The target is a bacterial protein of the VOC family, and the binder is a nanobody. The site consists mostly of loops, which offer hydrophobic side chains and exposed backbone alongside several charged residues.

Target sequence: MKRNLQYEFHHFGIPLQDGRCEGTFSEKAGMLTSDNPGKFKVQWHRFTDDSPLHPLLKTVPHVAFKVDNLSAAIRDEDIILGPYEPIDDYFVAVINDAGVPIELIQTTLTDEELWERARTGKGSLYRK

Starting nanobody: EVQLVESGGGLVQAGGSLRLSCVASGIKLSNSWTAWYRQPPGNERDWVATIFGSSKSYADSVKGRFTVSRDNAKNTLYLQMNSLEPEDTATYYCWDQLSQIWGQGTLVTVSS

Predicted complex (target, then binder):
Amino acid sequence: MKRNLQYEFHHFGIPLQDGRCEGTFSEKAGMLTSDNPGKFKVQWHRFTDDSPLHPLLKTVPHVAFKVDNLSAAIRDEDIILGPYEPIDDYFVAVINDAGVPIELIQTTLTDEELWERARTGKGSLYRK
Amino acid sequence: EVQLVESGGGLVQAGGSLRLSCVASGIKLSNSWTAWYRQPPGNERDWVATIFGSSKSYADSVKGRFTVSRDNAKNTLYLQMNSLEPEDTATYYCWDQLSQIWGQGTLVTVSS
Repeated sequence: MKRNLQYEFHHFGIPLQDGRCEGTFSEKAGMLTSDNPGKFKVQWHRFTDDSPLHPLLKTVPHVAFKVDNLSAAIRDEDIILGPYEPIDDYFVAVINDAGVPIELIQTTLTDEELWERARTGKGSLYRK
Repeated sequence: EVQLVESGGGLVQAGGSLRLSCVASGIKLSNSWTAWYRQPPGNERDWVATIFGSSKSYADSVKGRFTVSRDNAKNTLYLQMNSLEPEDTATYYCWDQLSQIWGQGTLVTVSS
């Protein structure tokens, strides 16, 4: 069944140990995220010491894919985060694939719609 | 040692309600993503609901019928299930992201 799923590349996420100060901060995740403004789909993440996220997410780069059926994509996988809805209508889970965190995304939002909702606080990751 | 213990499952008629509990020891649930999953008979385990802080997320199949909540003083995760249907029949598990531990599961059977 999983061999029939479509996985669309979305971005790389790179954990940084330096003290980058720019980006969008999530207190709940203890994580700062900076996006590459250019053509390469890379995000950079910095974590607070007390971040509750799984150690793999804080130490190993992750690859993110959009899927059309998140429930099917995570079946029989080693789930290390979620599923959850960090932004309204945007569902995320992270699995551990042989030591590599793979982020799986189910959404009908365009990138522009996603950015607008994140910026205006329409999501559980950024709401208090 | 981290443990998660589910309870509250049982037999209920369609349209009925149940509340499941998941008691945690060895960790504080308030500091983690915690979730309910279910495994229908003969099927794979499916996500139901997640809670982190005050934020709650639900699978589409249960929105409006199920409510996840947490009592921090009792270190207990709850799933309030209303308007139950036979398709909700499953073993329900709690999962905690911080510890990566699953509970043993509690069986819910919804009869028509």

Residues are numbered sequentially along each chain, without an antibody numbering scheme. All structures and effects on binding are computed, and none has been tested by experiment.

In the starting model, the nanobody gathers around target residues I79 to E85. Its W33, Y37, W47 and W95 lie against this stretch, while Y37, W47, T50, S57 and Q97 form hydrogen bonds to its backbone. The binder's CDR2 reaches target K28 and S124, and its framework residue D46 forms a salt bridge with target R75. Each step modifies the best design so far, called the parent.

## Step 1: Position 98

Substituting L to F at position 98, in CDR3, is predicted to be damaging. The leucine only grazes target P52, and the phenylalanine variant cannot be placed reliably on the target, so its contacts offer no explanation. The parent is kept.

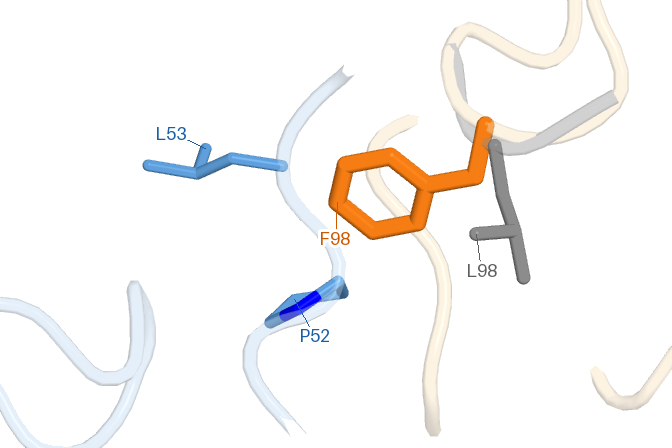
L to F at position 98 beside target P52 and L53, with the old side chain gray, the new one orange and target residues blue. Throughout, dashed lines are the polar contacts of just the one model drawn; a bond that most other predictions lack is treated as absent in the text.

## Step 2: Position 100

With Q to W at position 100, also in CDR3, predicted affinity falls. The glutamine rests against target H54 and I80. A rigid indole may fit there less readily than a flexible amide, although the variant's model is too uncertain to confirm this. Glutamine stays.

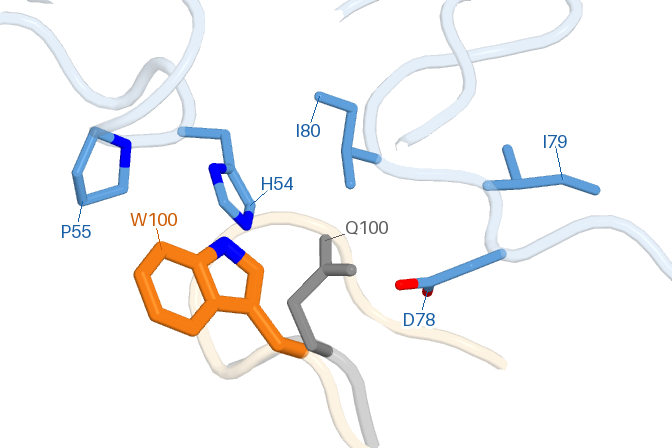
Q to W at position 100, with target H54, D78, I79 and I80.

## Step 3: Positions 54 and 57

Two CDR2 substitutions, S to D at position 54 and S to T at position 57, are together predicted to be advantageous. Position 54 goes from brushing target K28 and K128 to having no lasting contact. At 57, threonine stays against target Y84 and adds F91, but lacks the serine's hydrogen bond to the E85 backbone. Meanwhile, binder E44 gains contact with target D76, binder W47 leaves target F91, and binder S55 leaves target S124.

Threonine's extra methyl group plausibly suits the aromatic patch, though neither substitution is isolated here. Both enter the new parent.

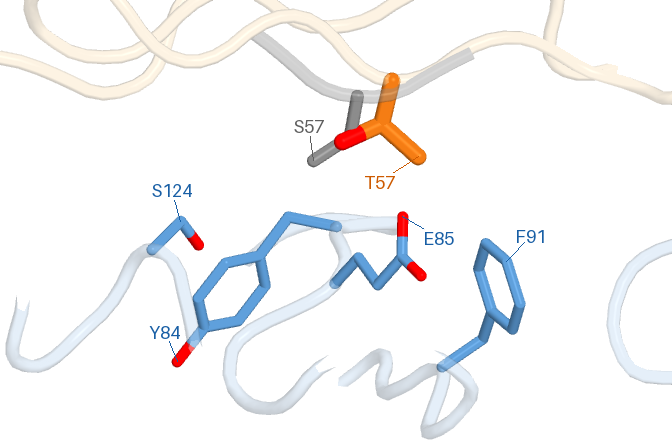
S to T at position 57, with target Y84, E85, F91 and S124.

## Step 4: Positions 31 and 100

Combining N to Y at position 31, in CDR1, with Q to G at position 100 is expected to reduce affinity greatly. In the parent, N31 hardly reaches target P52, whereas Q100 contacts target H54 and I80 and hydrogen bonds to the I80 backbone. No dependable complex emerges for the variant. Glycine removes that side chain and may loosen CDR3, but the tyrosine could also contribute. Neither is retained.

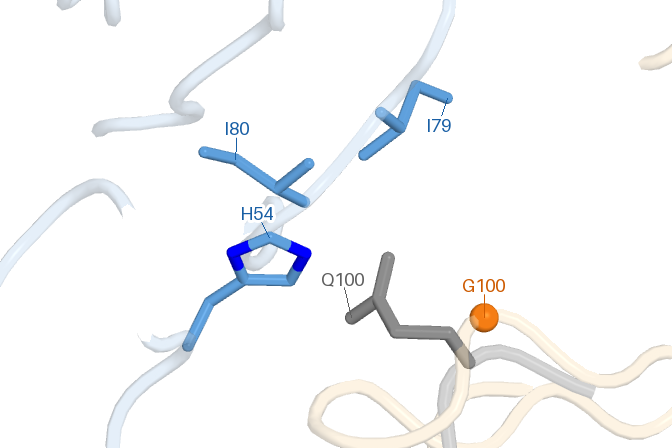
Q to G at position 100, with target H54, I79 and I80.

## Step 5: Positions 52 and 57

Predicted affinity decreases sharply with F to Y at position 52 and T to Y at position 57, both in CDR2. The parent's F52 lies against target K28, and its T57 against target Y84 and F91. The variant's placement is uncertain, so crowding by a large ring at 57 is only one possible cause. The parent stands.

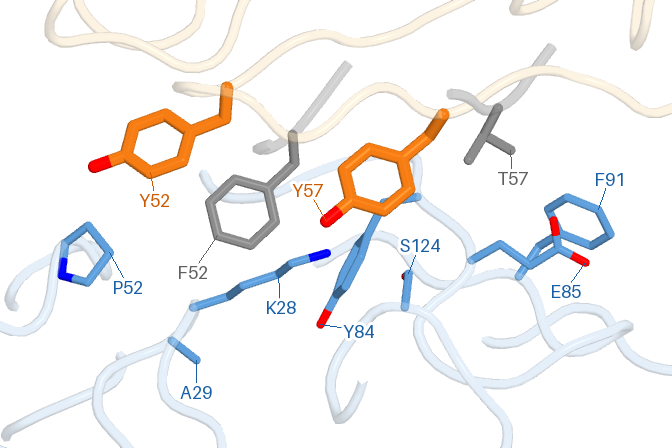
F to Y at position 52 and T to Y at position 57, with target K28, Y84, E85 and F91.

## Step 6: Positions 52 and 55

A variant carrying F to M at position 52 and S to H at position 55 is predicted to bind more weakly. Methionine keeps contact with target K28 and adds Y84 and S124. Histidine exchanges the serine's hydrogen bond to target K28 for one to R127, and lies against S124 and R127.

The lost bond or the lost phenyl ring may outweigh these gains, but the contacts do not settle the matter. Added contacts alone are a poor guide, and the pair is dropped.

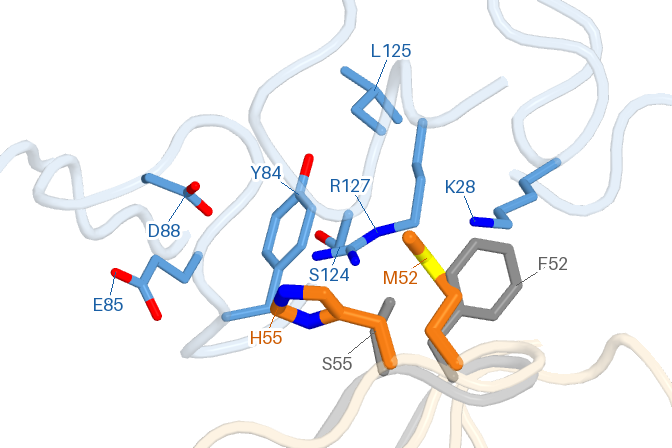
F to M at position 52 and S to H at position 55, with target K28, Y84, S124 and R127.

## Step 7: Positions 55 and 100

Together, S to L at position 55 and Q to F at position 100 are predicted to be severely damaging. Both original residues form hydrogen bonds, S55 to target K28 and Q100 to the backbone of target I80. The new side chains have no hydrogen-bonding groups, which may matter, although there is no reliable structure to inspect. The parent is unchanged.

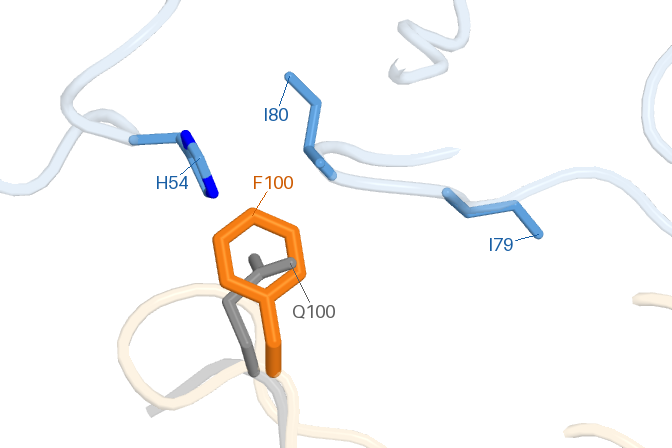
Q to F at position 100, overlaid on the earlier design's pose, with target H54, I79 and I80.

## Step 8: Position 98

L to F at position 98 recurs, now in the parent carrying D54 and T57, and predicted affinity falls. This time the variant can be placed, and phenylalanine rests on target P52 just as leucine does. The larger ring finds no new partner, though that alone does not explain the decline. Leucine remains.

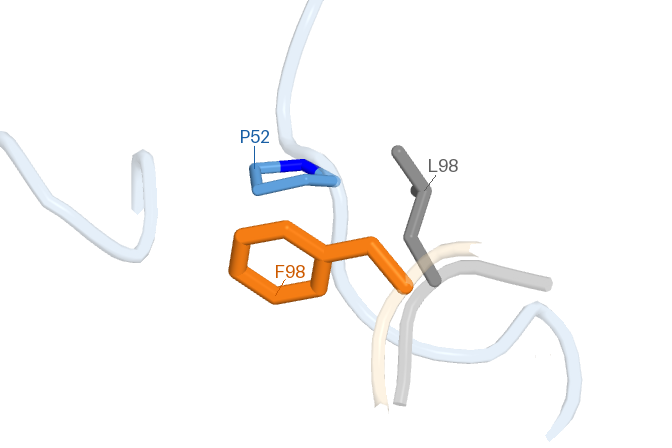
L to F at position 98, with target P52.

## Step 9: Positions 57 and 98

The reversion T to S at position 57, paired with L to P at position 98, is expected to reduce affinity. Serine recovers its hydrogen bond to the backbone of target E85 but loses F91, while proline only skims target P52. Binder S55 and Q97 also gain bonds to target backbone. This suggests that the lost nonpolar packing, or proline's constraint on CDR3, outweighs the added hydrogen bonds. Both substitutions are discarded.

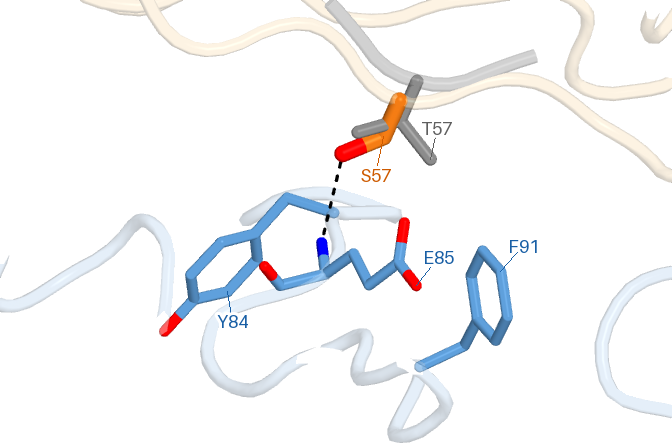
T to S at position 57, with target Y84, E85 and F91.

## Step 10: Position 95

Predicted affinity decreases with W to Y at position 95, in CDR3. Tryptophan spans target I79, I80 and L81, whereas tyrosine contacts only I79 and hydrogen bonds to its backbone. New bonds from binder Q97 and Q100, to target G82 and D78 respectively, do not make up the difference. The broad indole appears better suited to covering this hydrophobic stretch, and it is kept.

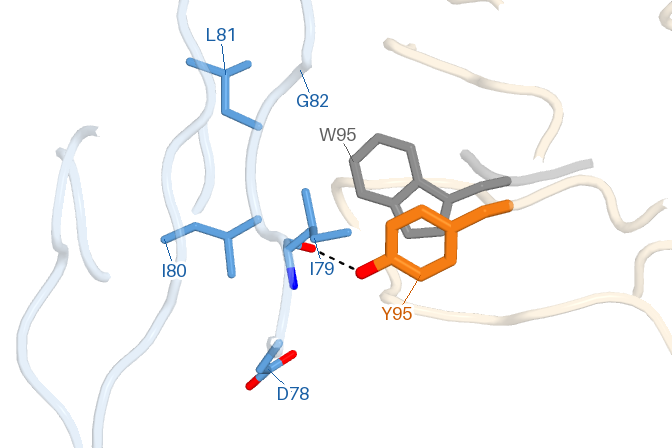
W to Y at position 95, with target D78, I79, I80, L81 and G82.

## Step 11: Positions 57 and 98

With T to K at position 57 and L to I at position 98, the nanobody is predicted to bind much more weakly. The parent's T57 meets target Y84 and F91, and its L98 meets target P52, but the variant has no well-defined placement. A long, charged lysine may suit the aromatic patch poorly, although isoleucine's different branching could share the responsibility. Neither is carried forward.

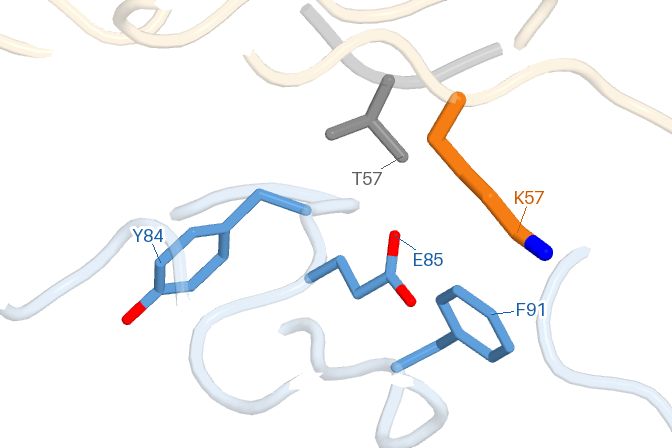
T to K at position 57, with target Y84, E85 and F91.

## Step 12: Positions 52 and 57

Introducing F to N at position 52 and T to E at position 57 makes predicted affinity fall steeply. Asparagine removes the ring that lies against target K28, and glutamate brings a negative charge to the target's Y84 and F91 patch, next to E85. Lost packing and repulsion are reasonable inferences, but the variant yields no trustworthy complex. The parent is retained.

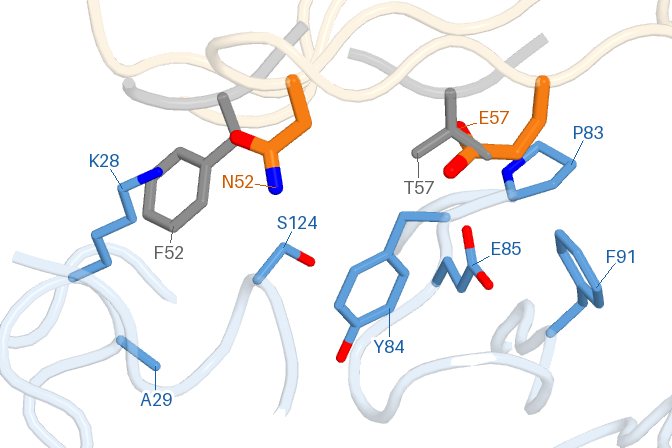
F to N at position 52 and T to E at position 57, with target K28, Y84, E85 and F91.

## Step 13: Positions 52 and 98

The pair F to W at position 52 and L to E at position 98 is predicted to be tolerated, with little net change. Tryptophan keeps target K28, adds a hydrogen bond to it through its own backbone, and reaches target A29, Y84 and L125. Glutamate largely loses touch with target P52, and binder W33 trades target A29 and L53 for G82. A gain at 52 may offset a loss at 98, or both may be neutral. The parent stays as it is.

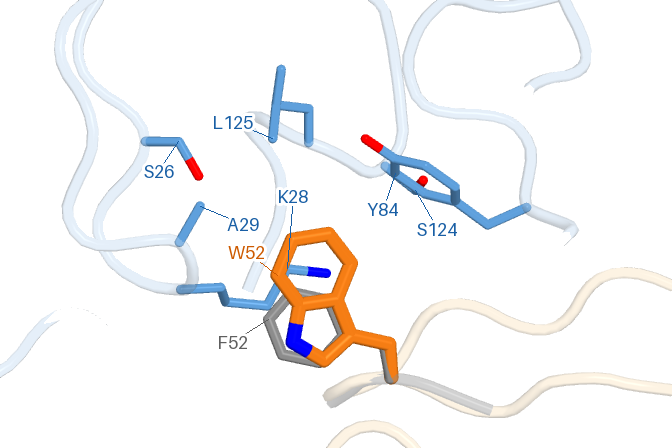
F to W at position 52, with target K28, A29, Y84 and L125.

## Step 14: Position 55

Predicted affinity rises greatly with S to E at position 55. Where serine offers a hydrogen bond to target K28, glutamate forms salt bridges with both K28 and R127 and lies against target S124 and R127. Binder W33 also gains contact with target P52, and binder T57 with target E85.

Because this substitution is made alone, the effect can be assigned to it. Glutamate probably has both the reach and the charge to engage the two basic side chains at once. This variant becomes the parent.

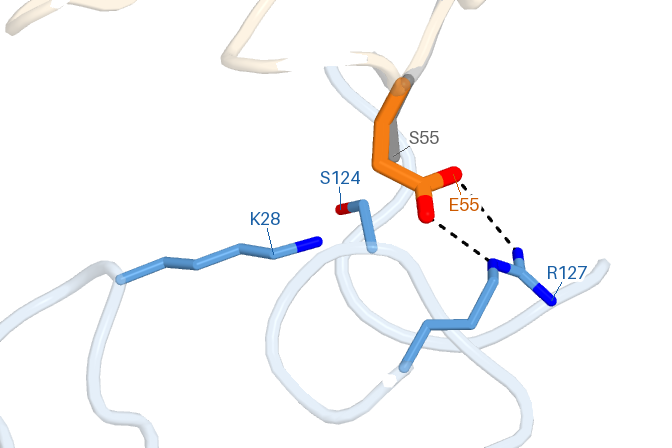
S to E at position 55, with target K28, S124 and R127.

## Step 15: Positions 53 and 56

In CDR2, G to F at position 53 and K to G at position 56 are jointly expected to enhance affinity. Neither original residue has a persistent target contact. The new F53 lies against target K28, G56 makes no stable contact, and neighboring F52 now reaches target Y84, S124 and L125.

A phenyl ring can cover the hydrocarbon part of a lysine, and moving the glycine may let the loop settle differently. The two effects cannot be separated, and both substitutions are carried forward.

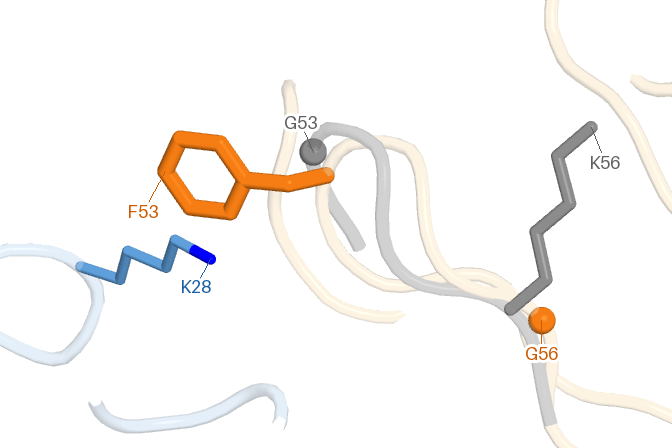
G to F at position 53 and K to G at position 56, with target K28.

## Step 16: Positions 33 and 100

W to V at position 33, in CDR1, together with Q to W at position 100 is predicted to be highly damaging. Binder W33 covers target L53, L81 and Y84, of which valine retains only L81. Tryptophan at 100 meets target D78, giving up H54, I80 and the backbone hydrogen bond. Binder W95 also loses target I80 and L81. Thinner packing across the hydrophobic center is the likely cause, and the parent is kept.

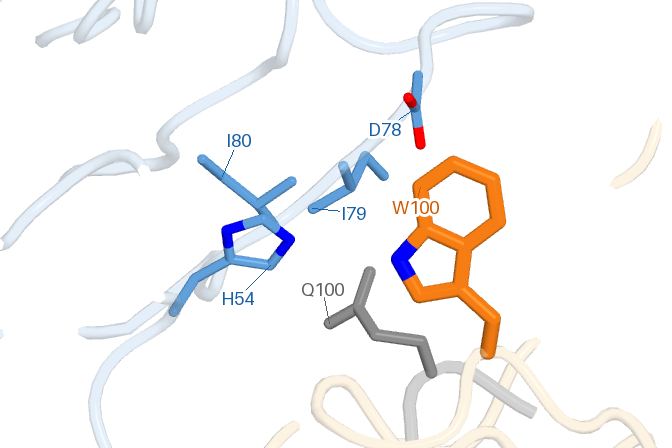
Q to W at position 100, with target H54, D78, I79 and I80.

## Step 17: Positions 50 and 98

Predicted affinity decreases markedly with T to D at position 50, in CDR2, and L to K at position 98. The parent's T50 hydrogen bonds to the backbone of target P83, and its L98 rests on target P52. A proline backbone can only accept a hydrogen bond, and charged aspartate has none to donate from its side chain. This mismatch may contribute, but the variant's position is unresolved and the lysine's share unknown. Neither is adopted.

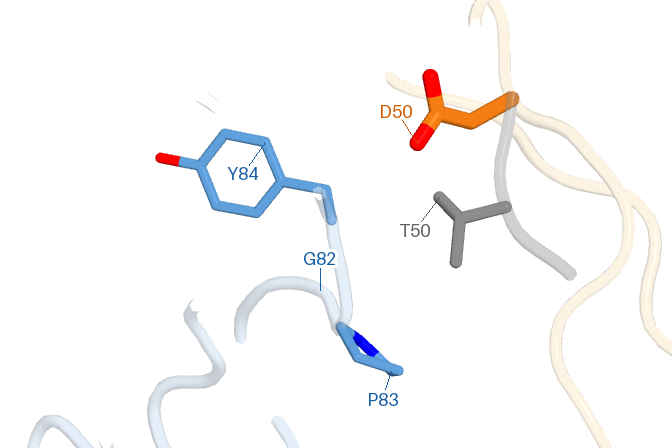
T to D at position 50, with target G82, P83 and Y84.

## Step 18: Position 57

After T to D at position 57, the nanobody is predicted to bind far more weakly. In this parent, threonine contacts target Y84, E85 and F91 and hydrogen bonds to the E85 backbone. Aspartate preserves that bond and adds one to target S124, but loses F91 and places its charge near E85. Binder F52 also withdraws from target Y84, S124 and L125. Repulsion and lost packing probably outweigh the new bond, so threonine stays.

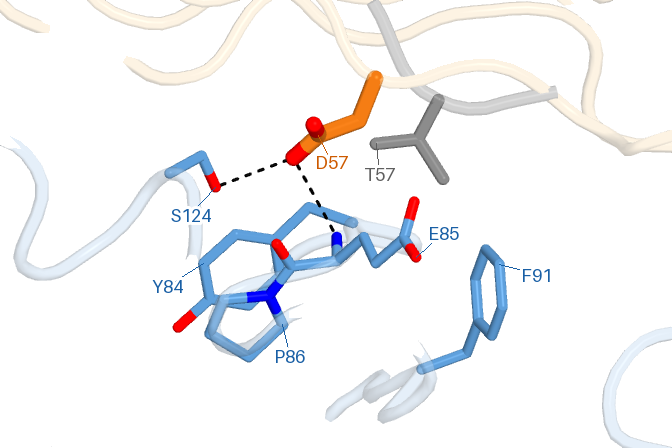
T to D at position 57, with target Y84, E85, F91 and S124.

## The resulting design

The best design overall is the parent formed in step 15: EVQLVESGGGLVQAGGSLRLSCVASGIKLSNSWTAWYRQPPGNERDWVATIFFDEGTYADSVKGRFTVSRDNAKNTLYLQMNSLEPEDTATYYCWDQLSQIWGQGTLVTVSS

It carries G to F at position 53, S to D at 54, S to E at 55, K to G at 56 and S to T at 57, all in CDR2. Its interface is modeled with confidence, and it is predicted to bind much more tightly than the starting nanobody.

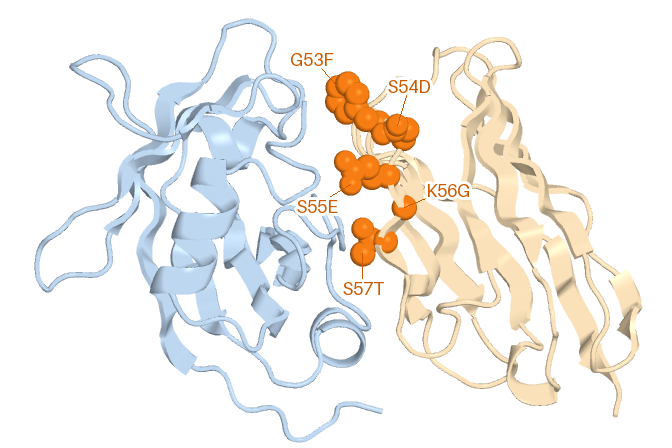
The whole final complex, with the target pale blue, the binder pale orange and side chains that differ from the start as orange spheres.

The predictions favor a binder that covers the target's I79 to Y84 stretch with large aromatic side chains, notably W33 and W95, while Y37, T50 and Q100 hydrogen bond to its backbone. Binder W47 against target P83, and the salt bridge from binder D46 to target R75, are present at both start and finish, although neither position is varied.

The clearest predicted gain comes from glutamate at 55, which pairs with target K28 and R127. Around it, the models favor an aromatic residue at 52 and a compact, uncharged threonine at 57, with F53 and G56 supported only as a pair. They disfavor a smaller ring at 95, phenylalanine at 98, tryptophan at 100 and aspartate at 57, and every combination with a long or bulky residue at 57 also fares poorly. Negative charge is thus predicted to help where it faces the target's basic pair, and is best avoided beside target E85.